# Reading a nanobody interface on a bacterial transcriptional regulator

The target is a transcriptional regulator from Pseudomonadota, or possibly one domain of it. The site is mostly helical and mixes charged and nonpolar side chains.

Target sequence: MMEVKAVIRPSKLPALRTALMETPGFPGMTVAKVEGCSAPSKTSKANIKDELTDYSAKVRVEIICNDEVAEVLMDRIVTVCQTGQVGDGVVWCTPVPKAFFIAKSTA

Starting nanobody, 116 residues: QLQLVESGGGLVQAGGSMRLSCAASGTGQIMDMGWHRQAPGKQRELVAKISFLRTYYDDSVKGRFTISRDNTKNTVYLQMNSLKVEDTAVYYCAAEVFSDRISDYWGQGTQVTVSS

Co-folded model of the target and the binder:
Amino acid sequence: MMEVKAVIRPSKLPALRTALMETPGFPGMTVAKVEGCSAPSKTSKANIKDELTDYSAKVRVEIICNDEVAEVLMDRIVTVCQTGQVGDGVVWCTPVPKAFFIAKSTA
Amino acid sequence: QLQLVESGGGLVQAGGSMRLSCAASGTGQIMDMGWHRQAPGKQRELVAKISFLRTYYDDSVKGRFTISRDNTKNTVYLQMNSLKVEDTAVYYCAAEVFSDRISDYWGQGTQVTVSS
Repeated sequence: MMEVKAVIRPSKLPALRTALMETPGFPGMTVAKVEGCSAPSKTSKANIKDELTDYSAKVRVEIICNDEVAEVLMDRIVTVCQTGQVGDGVVWCTPVPKAFFIAKSTA
Repeated sequence: QLQLVESGGGLVQAGGSMRLSCAASGTGQIMDMGWHRQAPGKQRELVAKISFLRTYYDDSVKGRFTISRDNTKNTVYLQMNSLKVEDTAVYYCAAEVFSDRISDYWGQGTQVTVSS
């Protein structure tokens, strides 16, 4: 199994939820309110301390899924959540050797 | 709403090459774009599809066709090499697009004819 994770703009969460609910194999997601800061620039030496004292609100998304769904989910997260501006966030995945959904799937 | 405009079809001899183009215009976030084809008397079938992370090819065209995308122009290309008479079909551009829901959009189709 895989864990797909993302940090996204809070304003993108409603659209992402809609798109993922229409994605075959989407098992659900956990979301958390977090704060993040981005590096001001690659070569900036302006007053970075002042720029980094203001954290911006972000949403962290976590999805435990089958291996074959992970890339589709990442694809849709990128597409829905991007604006083309710094602060759009990041998506990644990690292997999960063992995971169980707590609810019983059969009667 | 989205509009898809195909170009590049026509007549080519077997063993030849052809490039199809599909330009997307309108609103919504394009999840994927691709090509389907329909031969006379056959059902429409997926030929190739491209998204941000994934590319798909039907086994009958793998190694001969290449799909690519210009994200700056919302345009997808299908380079068709080593064409066979069996590739003769109407080729349709298709896009899966998200706005307030996921919806499919289709072009009008372009005829590709491969002569022996």

Numbering runs sequentially along each chain, without an antibody scheme. All structures and effects here come from computation, not experiment. Each mutant is made from, and compared with, the working design, meaning the best so far.

## R54M + I102R

In the binder's CDR2 loop, Arg54 lies against target Glu71 and Val72 and forms a salt bridge with Asp75. In CDR3, Ile102 touches target Ala19 and Glu22, hydrogen-bonding to the latter through its backbone. Does R54M + I102R make a better or a worse binder?

A far worse one, by prediction, with no dependable placement on the target. Losing the charge pair or crowding a nonpolar contact with arginine could each be responsible.

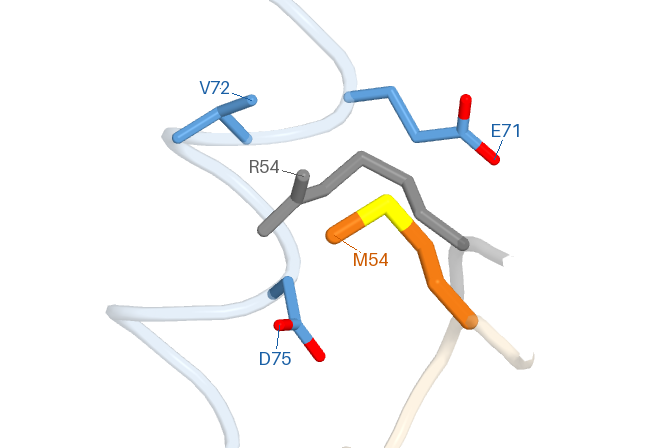
R54M beside target Glu71, Val72 and Asp75, with the old side chain gray, the new orange and target residues blue. In every panel, a dashed line is a polar contact in that particular model; the description keeps to bonds found in a majority of the models.

## F52K + I102G

Binder Phe52 rests on target Val78 and bonds through its backbone to Asp75, while binder Ile102 meets target Ala19 and Glu22. Is F52K + I102G a gain or a loss?

Seemingly a large loss, as no convincing complex is predicted. Both mutations remove hydrophobic surface, and their effects cannot be separated.

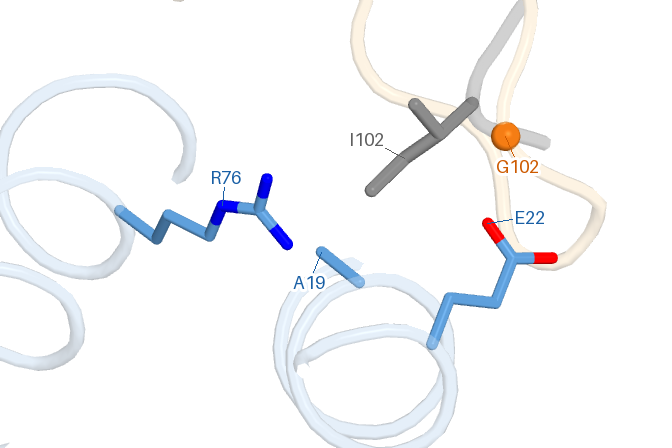
I102G overlaid on the earlier pose, near target Ala19, Glu22 and Arg76.

## E96Y

Glu96 in CDR3 forms a salt bridge with target Arg76. Will the target be bound less tightly after E96Y?

Yes, far less tightly in the prediction, which settles on no clear arrangement. Bulky, neutral tyrosine probably cannot replace a carboxylate facing arginine.

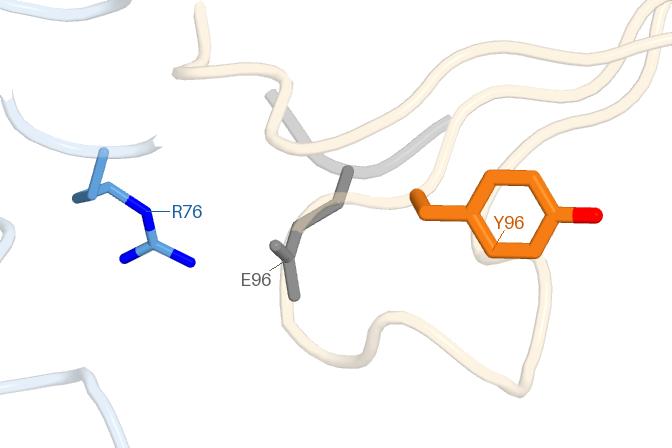
E96Y beside target Arg76.

## L53G

Leu53 in CDR2 sits against target Met74 and Asp75, its backbone hydrogen-bonded to that aspartate. Does L53G enhance binding?

No, predicted binding falls sharply, and the docking becomes uncertain. Glycine removes the packing side chain and may loosen the backbone that makes the bond.

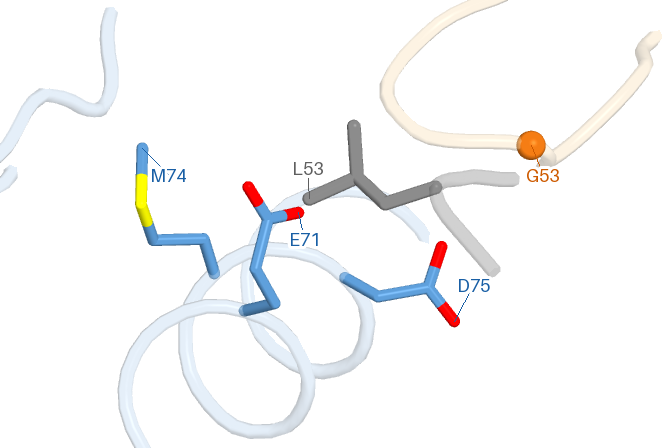
L53G near target Glu71, Met74 and Asp75.

## M31F

Met31 in CDR1 nestles against target Arg76, Thr79 and Val80. Suppose we swap in M31F. Is that an upgrade?

Yes, a predicted upgrade, and M31F joins the working design. Phe31 touches the same residues, so its rigid ring probably fills the space better than flexible methionine.

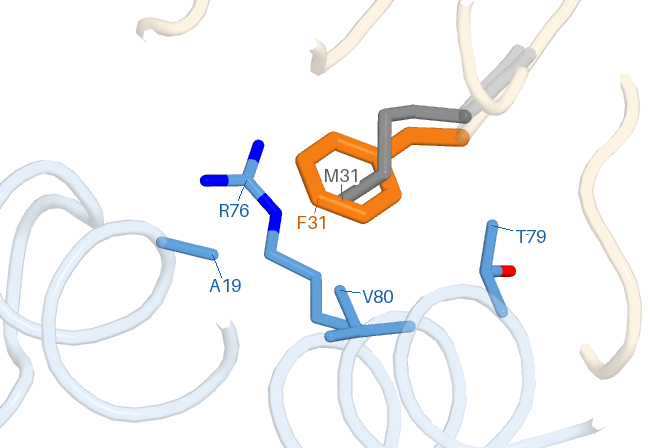
M31F among target Ala19, Arg76, Thr79 and Val80.

## F52L + F98D

Binder Phe52 contacts target Val78 and Asp75, and Phe98 in CDR3 covers target Ala15, Thr18, Ala19 and Val80. How does F52L + F98D stack up against the working design?

Far behind in the calculation, with no trustworthy fit. A charge on that largely nonpolar patch is plausibly costly, though the smaller residue at 52 may contribute.

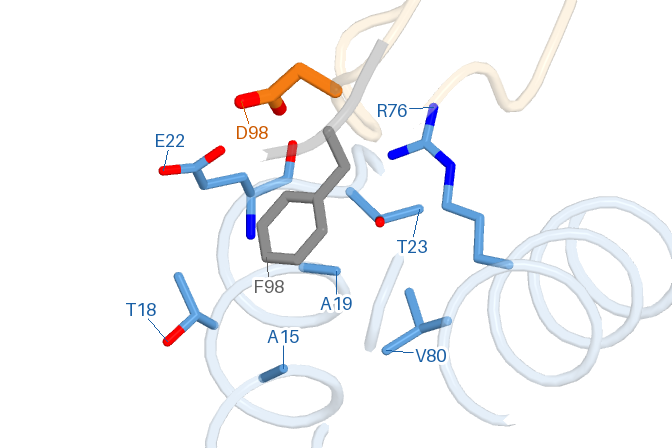
F98D overlaid on the earlier pose, near target Ala15, Thr18, Ala19 and Val80.

## L53F + R101G

Binder Leu53 lies on target Met74 and Asp75, whereas Arg101 in CDR3 only grazes target Glu22. Does L53F + R101G give a better or a worse binder?

A much worse one is predicted, without a reliable complex to inspect. Glycine might make CDR3 too flexible, but this pair cannot assign blame.

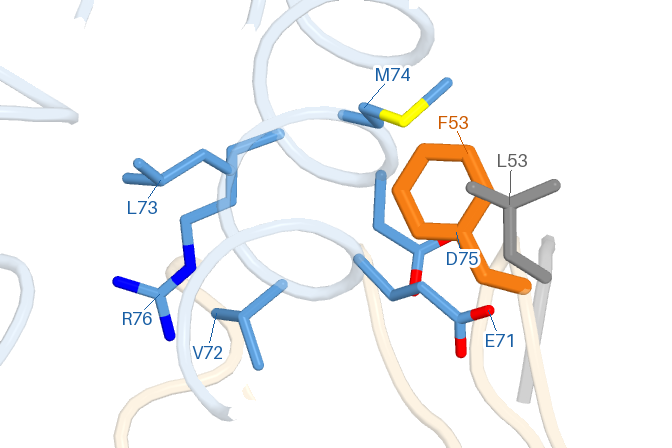
L53F overlaid on the earlier pose, near target Glu71, Met74 and Asp75.

## Q29Y + L53Y

Gln29 in CDR1 touches target Thr79 and Val80 and hydrogen-bonds to their backbone, while binder Leu53 meets target Met74 and Asp75. Would you call Q29Y + L53Y a gain or a loss?

Apparently a heavy loss, with the modelled interface unresolved. Tyrosine may miss glutamine's bonds at 29, or bury an unpartnered hydroxyl at 53.

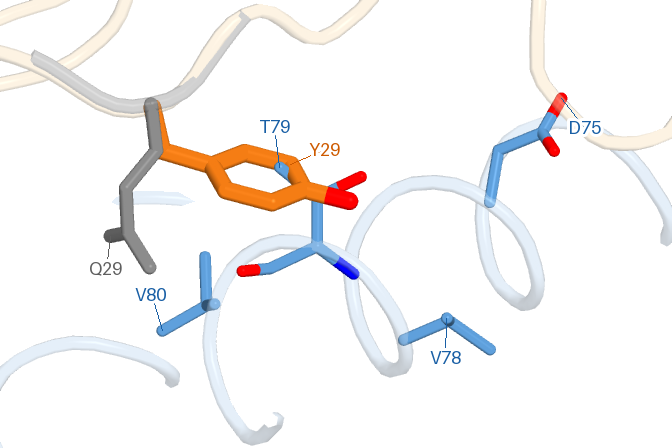
Q29Y overlaid on the earlier pose, near target Val78, Thr79 and Val80.

## I30N

Ile30 in CDR1 merely brushes target Thr79. Will I30N loosen binding?

Yes, greatly, according to the prediction, which finds no secure orientation. So slight a contact does not explain this. Perhaps isoleucine supports the loop carrying binder Gln29 and Phe31.

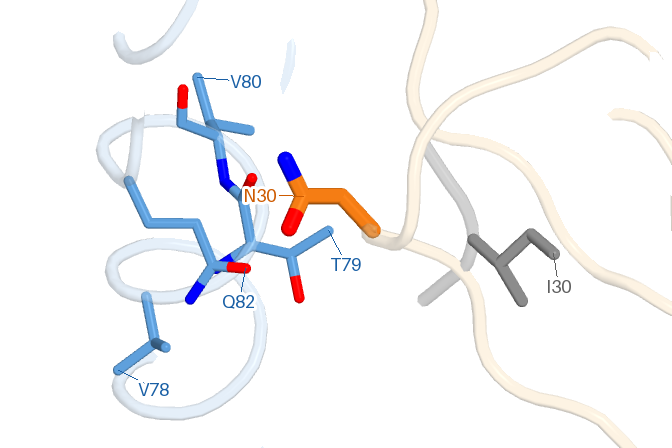
I30N overlaid on the earlier pose, near target Thr79, Val80 and Gln82.

## F31T

Binder Phe31 presses against target Arg76, Thr79 and Val80. Does F31T strengthen binding?

No, expected binding drops steeply, and no credible complex emerges. Threonine is probably too short and polar for a space that methionine or phenylalanine can fill.

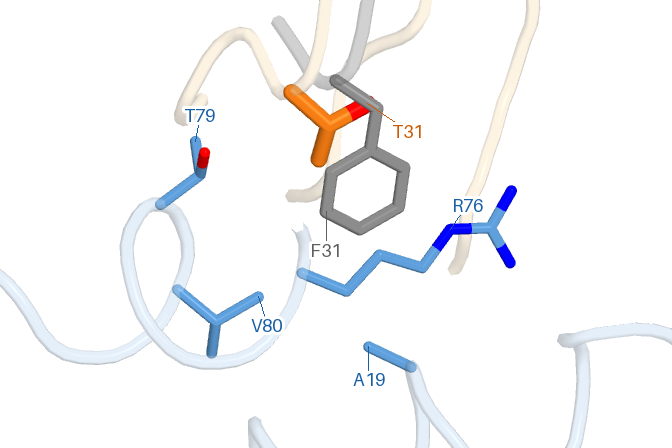
F31T among target Ala19, Arg76, Thr79 and Val80.

## E96D

Binder Glu96 pairs with target Arg76. Would swapping in E96D be an upgrade?

No, a severe computed downgrade, leaving the binder's position in doubt. Aspartate keeps the charge but is one methylene shorter, suggesting that the salt bridge also depends on reach.

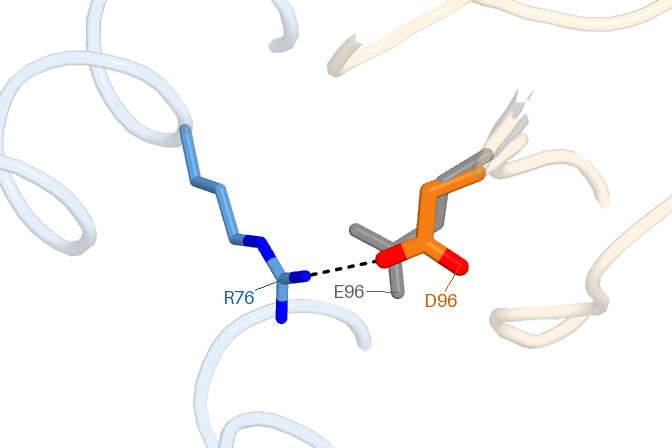
E96D beside target Arg76.

## F31Y

The ring of binder Phe31 meets target Arg76, Thr79 and Val80. How does F31Y compare with the working design?

It falls far behind, with no well-defined complex predicted. The added hydroxyl may lack room or a bonding partner, consistent with a snug, nonpolar niche.

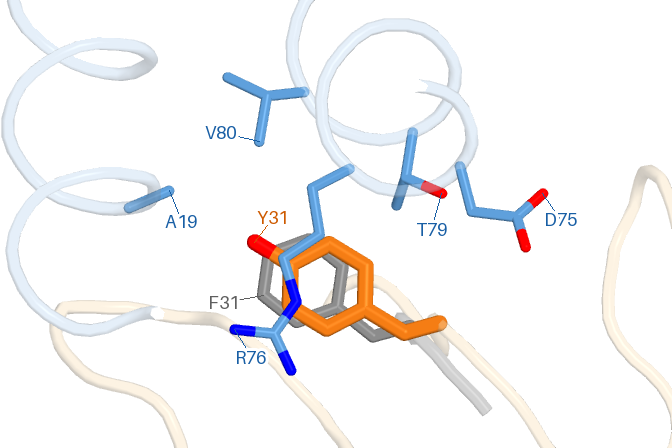
F31Y near target Asp75, Arg76, Thr79 and Val80.

## S51G

Ser51 in CDR2 hydrogen-bonds to target Asp75. Is the binder better or worse with S51G?

Worse, by prediction. Gly51 scarcely reaches the aspartate, and binder Phe52 loses its backbone bond to it too. Serine seems both to supply a bond and to align its neighbor.

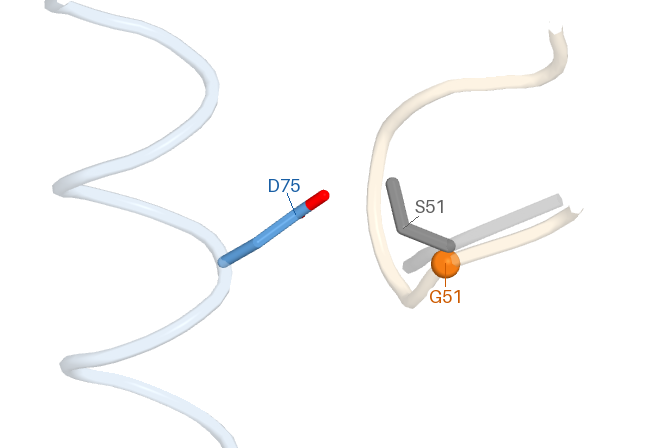
S51G beside target Asp75.

## D100G

Asp100 in CDR3 makes only glancing contact with target Thr18. Is D100G a gain or a loss?

Seemingly a gain in predicted binding, and it is carried forward. Gly100 is just as peripheral, so the contacts offer no explanation. Shedding a charge or easing a turn might help.

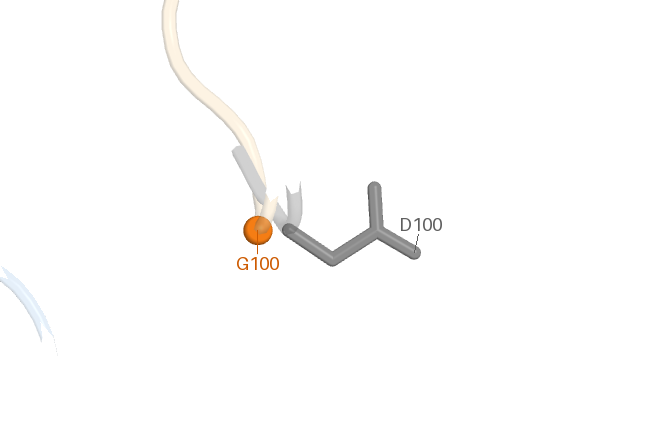
D100G, with no target residue close enough to be drawn.

## R54H + I102M

Binder Arg54 now leans on target Glu71, and binder Ile102 touches target Glu22 and bonds to it through the backbone. Will the target be held less tightly after R54H + I102M?

Yes, much less tightly in the model, which yields no firm placement. Histidine's shorter reach and weaker charge could matter, as could methionine's different shape.

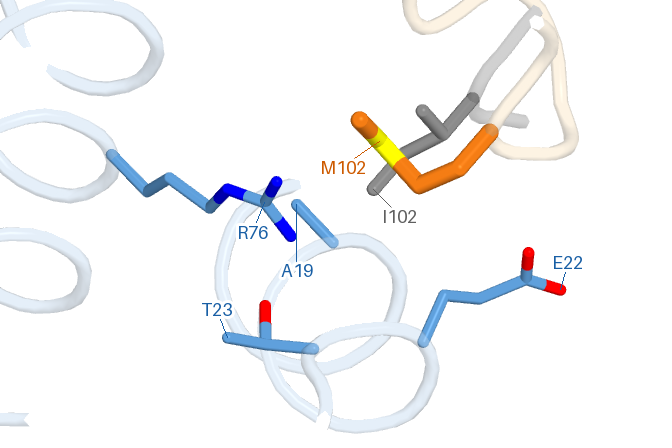
I102M near target Ala19, Glu22, Thr23 and Arg76.

## I102L

Binder Ile102 has both packing contact and a backbone bond with target Glu22. Does I102L improve binding?

No, it greatly reduces predicted binding. Leu102 keeps both interactions, but binder Phe98 loses contact with target Ala15. Moving the side chain's branch may shift CDR3, although the visible change is small for such a penalty.

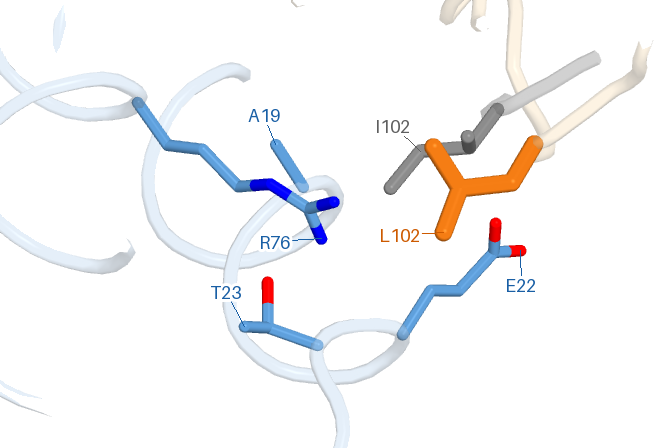
I102L near target Ala19, Glu22, Thr23 and Arg76.

## L53F + R101H

Binder Leu53 contacts target Met74 and Asp75, and binder Arg101 skims target Glu22. Suppose we introduce L53F + R101H. Is that an upgrade?

Yes, a large predicted upgrade, and both mutations are kept. Phe53 retains leucine's contacts and backbone bond while reaching target Glu71, Val78 and Val91. His101 stays marginal. Binder Ile102 regains target Ala19, and binder Arg54 regains target Val72, though it also nears the like-charged Arg76.

Broader ring packing is a plausible reason, but neither mutation is isolated. L53F fares badly alongside R101G, before D100G is present, so the CDR3 context appears to matter.

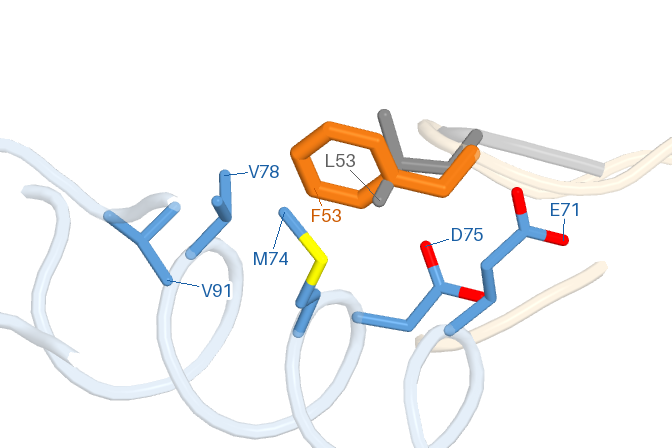
L53F among target Glu71, Met74, Asp75, Val78 and Val91.

## S51R

Binder Ser51 makes its hydrogen bond to target Asp75. Where does S51R stand against the working design?

Far behind it computationally, with no persuasive docking. Although its charge complements aspartate, arginine probably cannot fit where serine does.

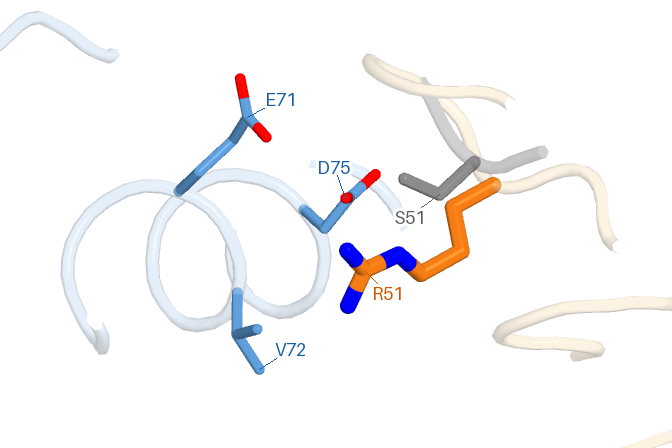
S51R near target Glu71, Val72 and Asp75.

## F52M + I102T

Binder Phe52 meets target Val78 and Asp75, while binder Ile102 now touches target Ala19, Glu22 and Arg76. Does F52M + I102T make a better or a worse binder?

A worse one, as modelled. Met52 preserves the old contacts. Thr102 adds a hydrogen bond to target Glu22 but loses Ala19 and Arg76, and binder Phe98 picks up target Val80. The new bond may not repay the lost packing, though removing the ring at 52 could also cost.

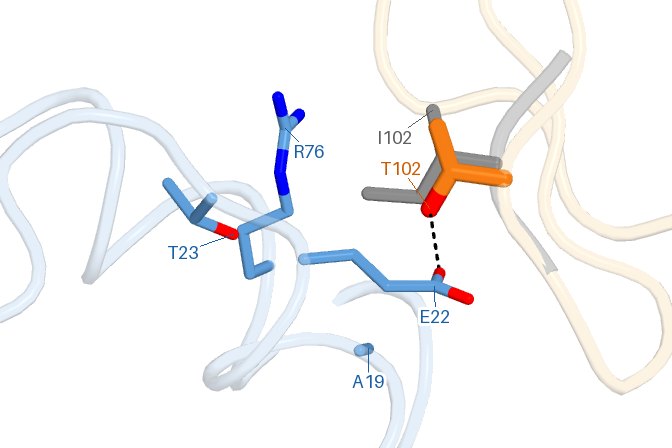
I102T near target Ala19, Glu22, Thr23 and Arg76.

## What the target wants

The best design in the series carries M31F + L53F + D100G + R101H and is predicted to bind far better than the start, with a confidently modelled interface.

Final sequence: QLQLVESGGGLVQAGGSMRLSCAASGTGQIFDMGWHRQAPGKQRELVAKISFFRTYYDDSVKGRFTISRDNTKNTVYLQMNSLKVEDTAVYYCAAEVFSGHISDYWGQGTQVTVSS

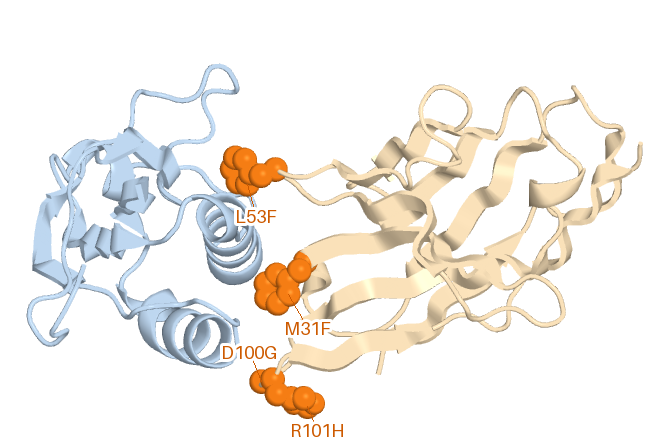
The final complex, with the target pale blue, the binder pale orange and side chains differing from the start as orange spheres.

The predictions favor precise polar partners for two target charges. Asp75 takes hydrogen bonds from the binder's small Ser51 and its backbone at 52 and 53, plus a salt bridge from binder Arg54. Target Arg76 pairs with binder Glu96, whose length seems as important as its charge. Binder Gln29 adds bonds to the target backbone.

Around these, the predictions favor closely fitted hydrophobic side chains: binder Phe31 on target Arg76, Thr79 and Val80, binder Phe52 and Phe53 around target Val78, and binder Phe98 and Ile102 along the target helix from Ala15 to Glu22. Support for positions 29, 52, 54 and 98, and for the ring at 53, rests on contacts and paired mutations only.

The predictions argue against glycine at binder positions 51 or 53, arginine at 51, hydroxyl-bearing residues at 31, and even conservative swaps at 96 or 102. Positions with little target contact also need care, since glycine is favored at 100 while asparagine at 30 is best avoided.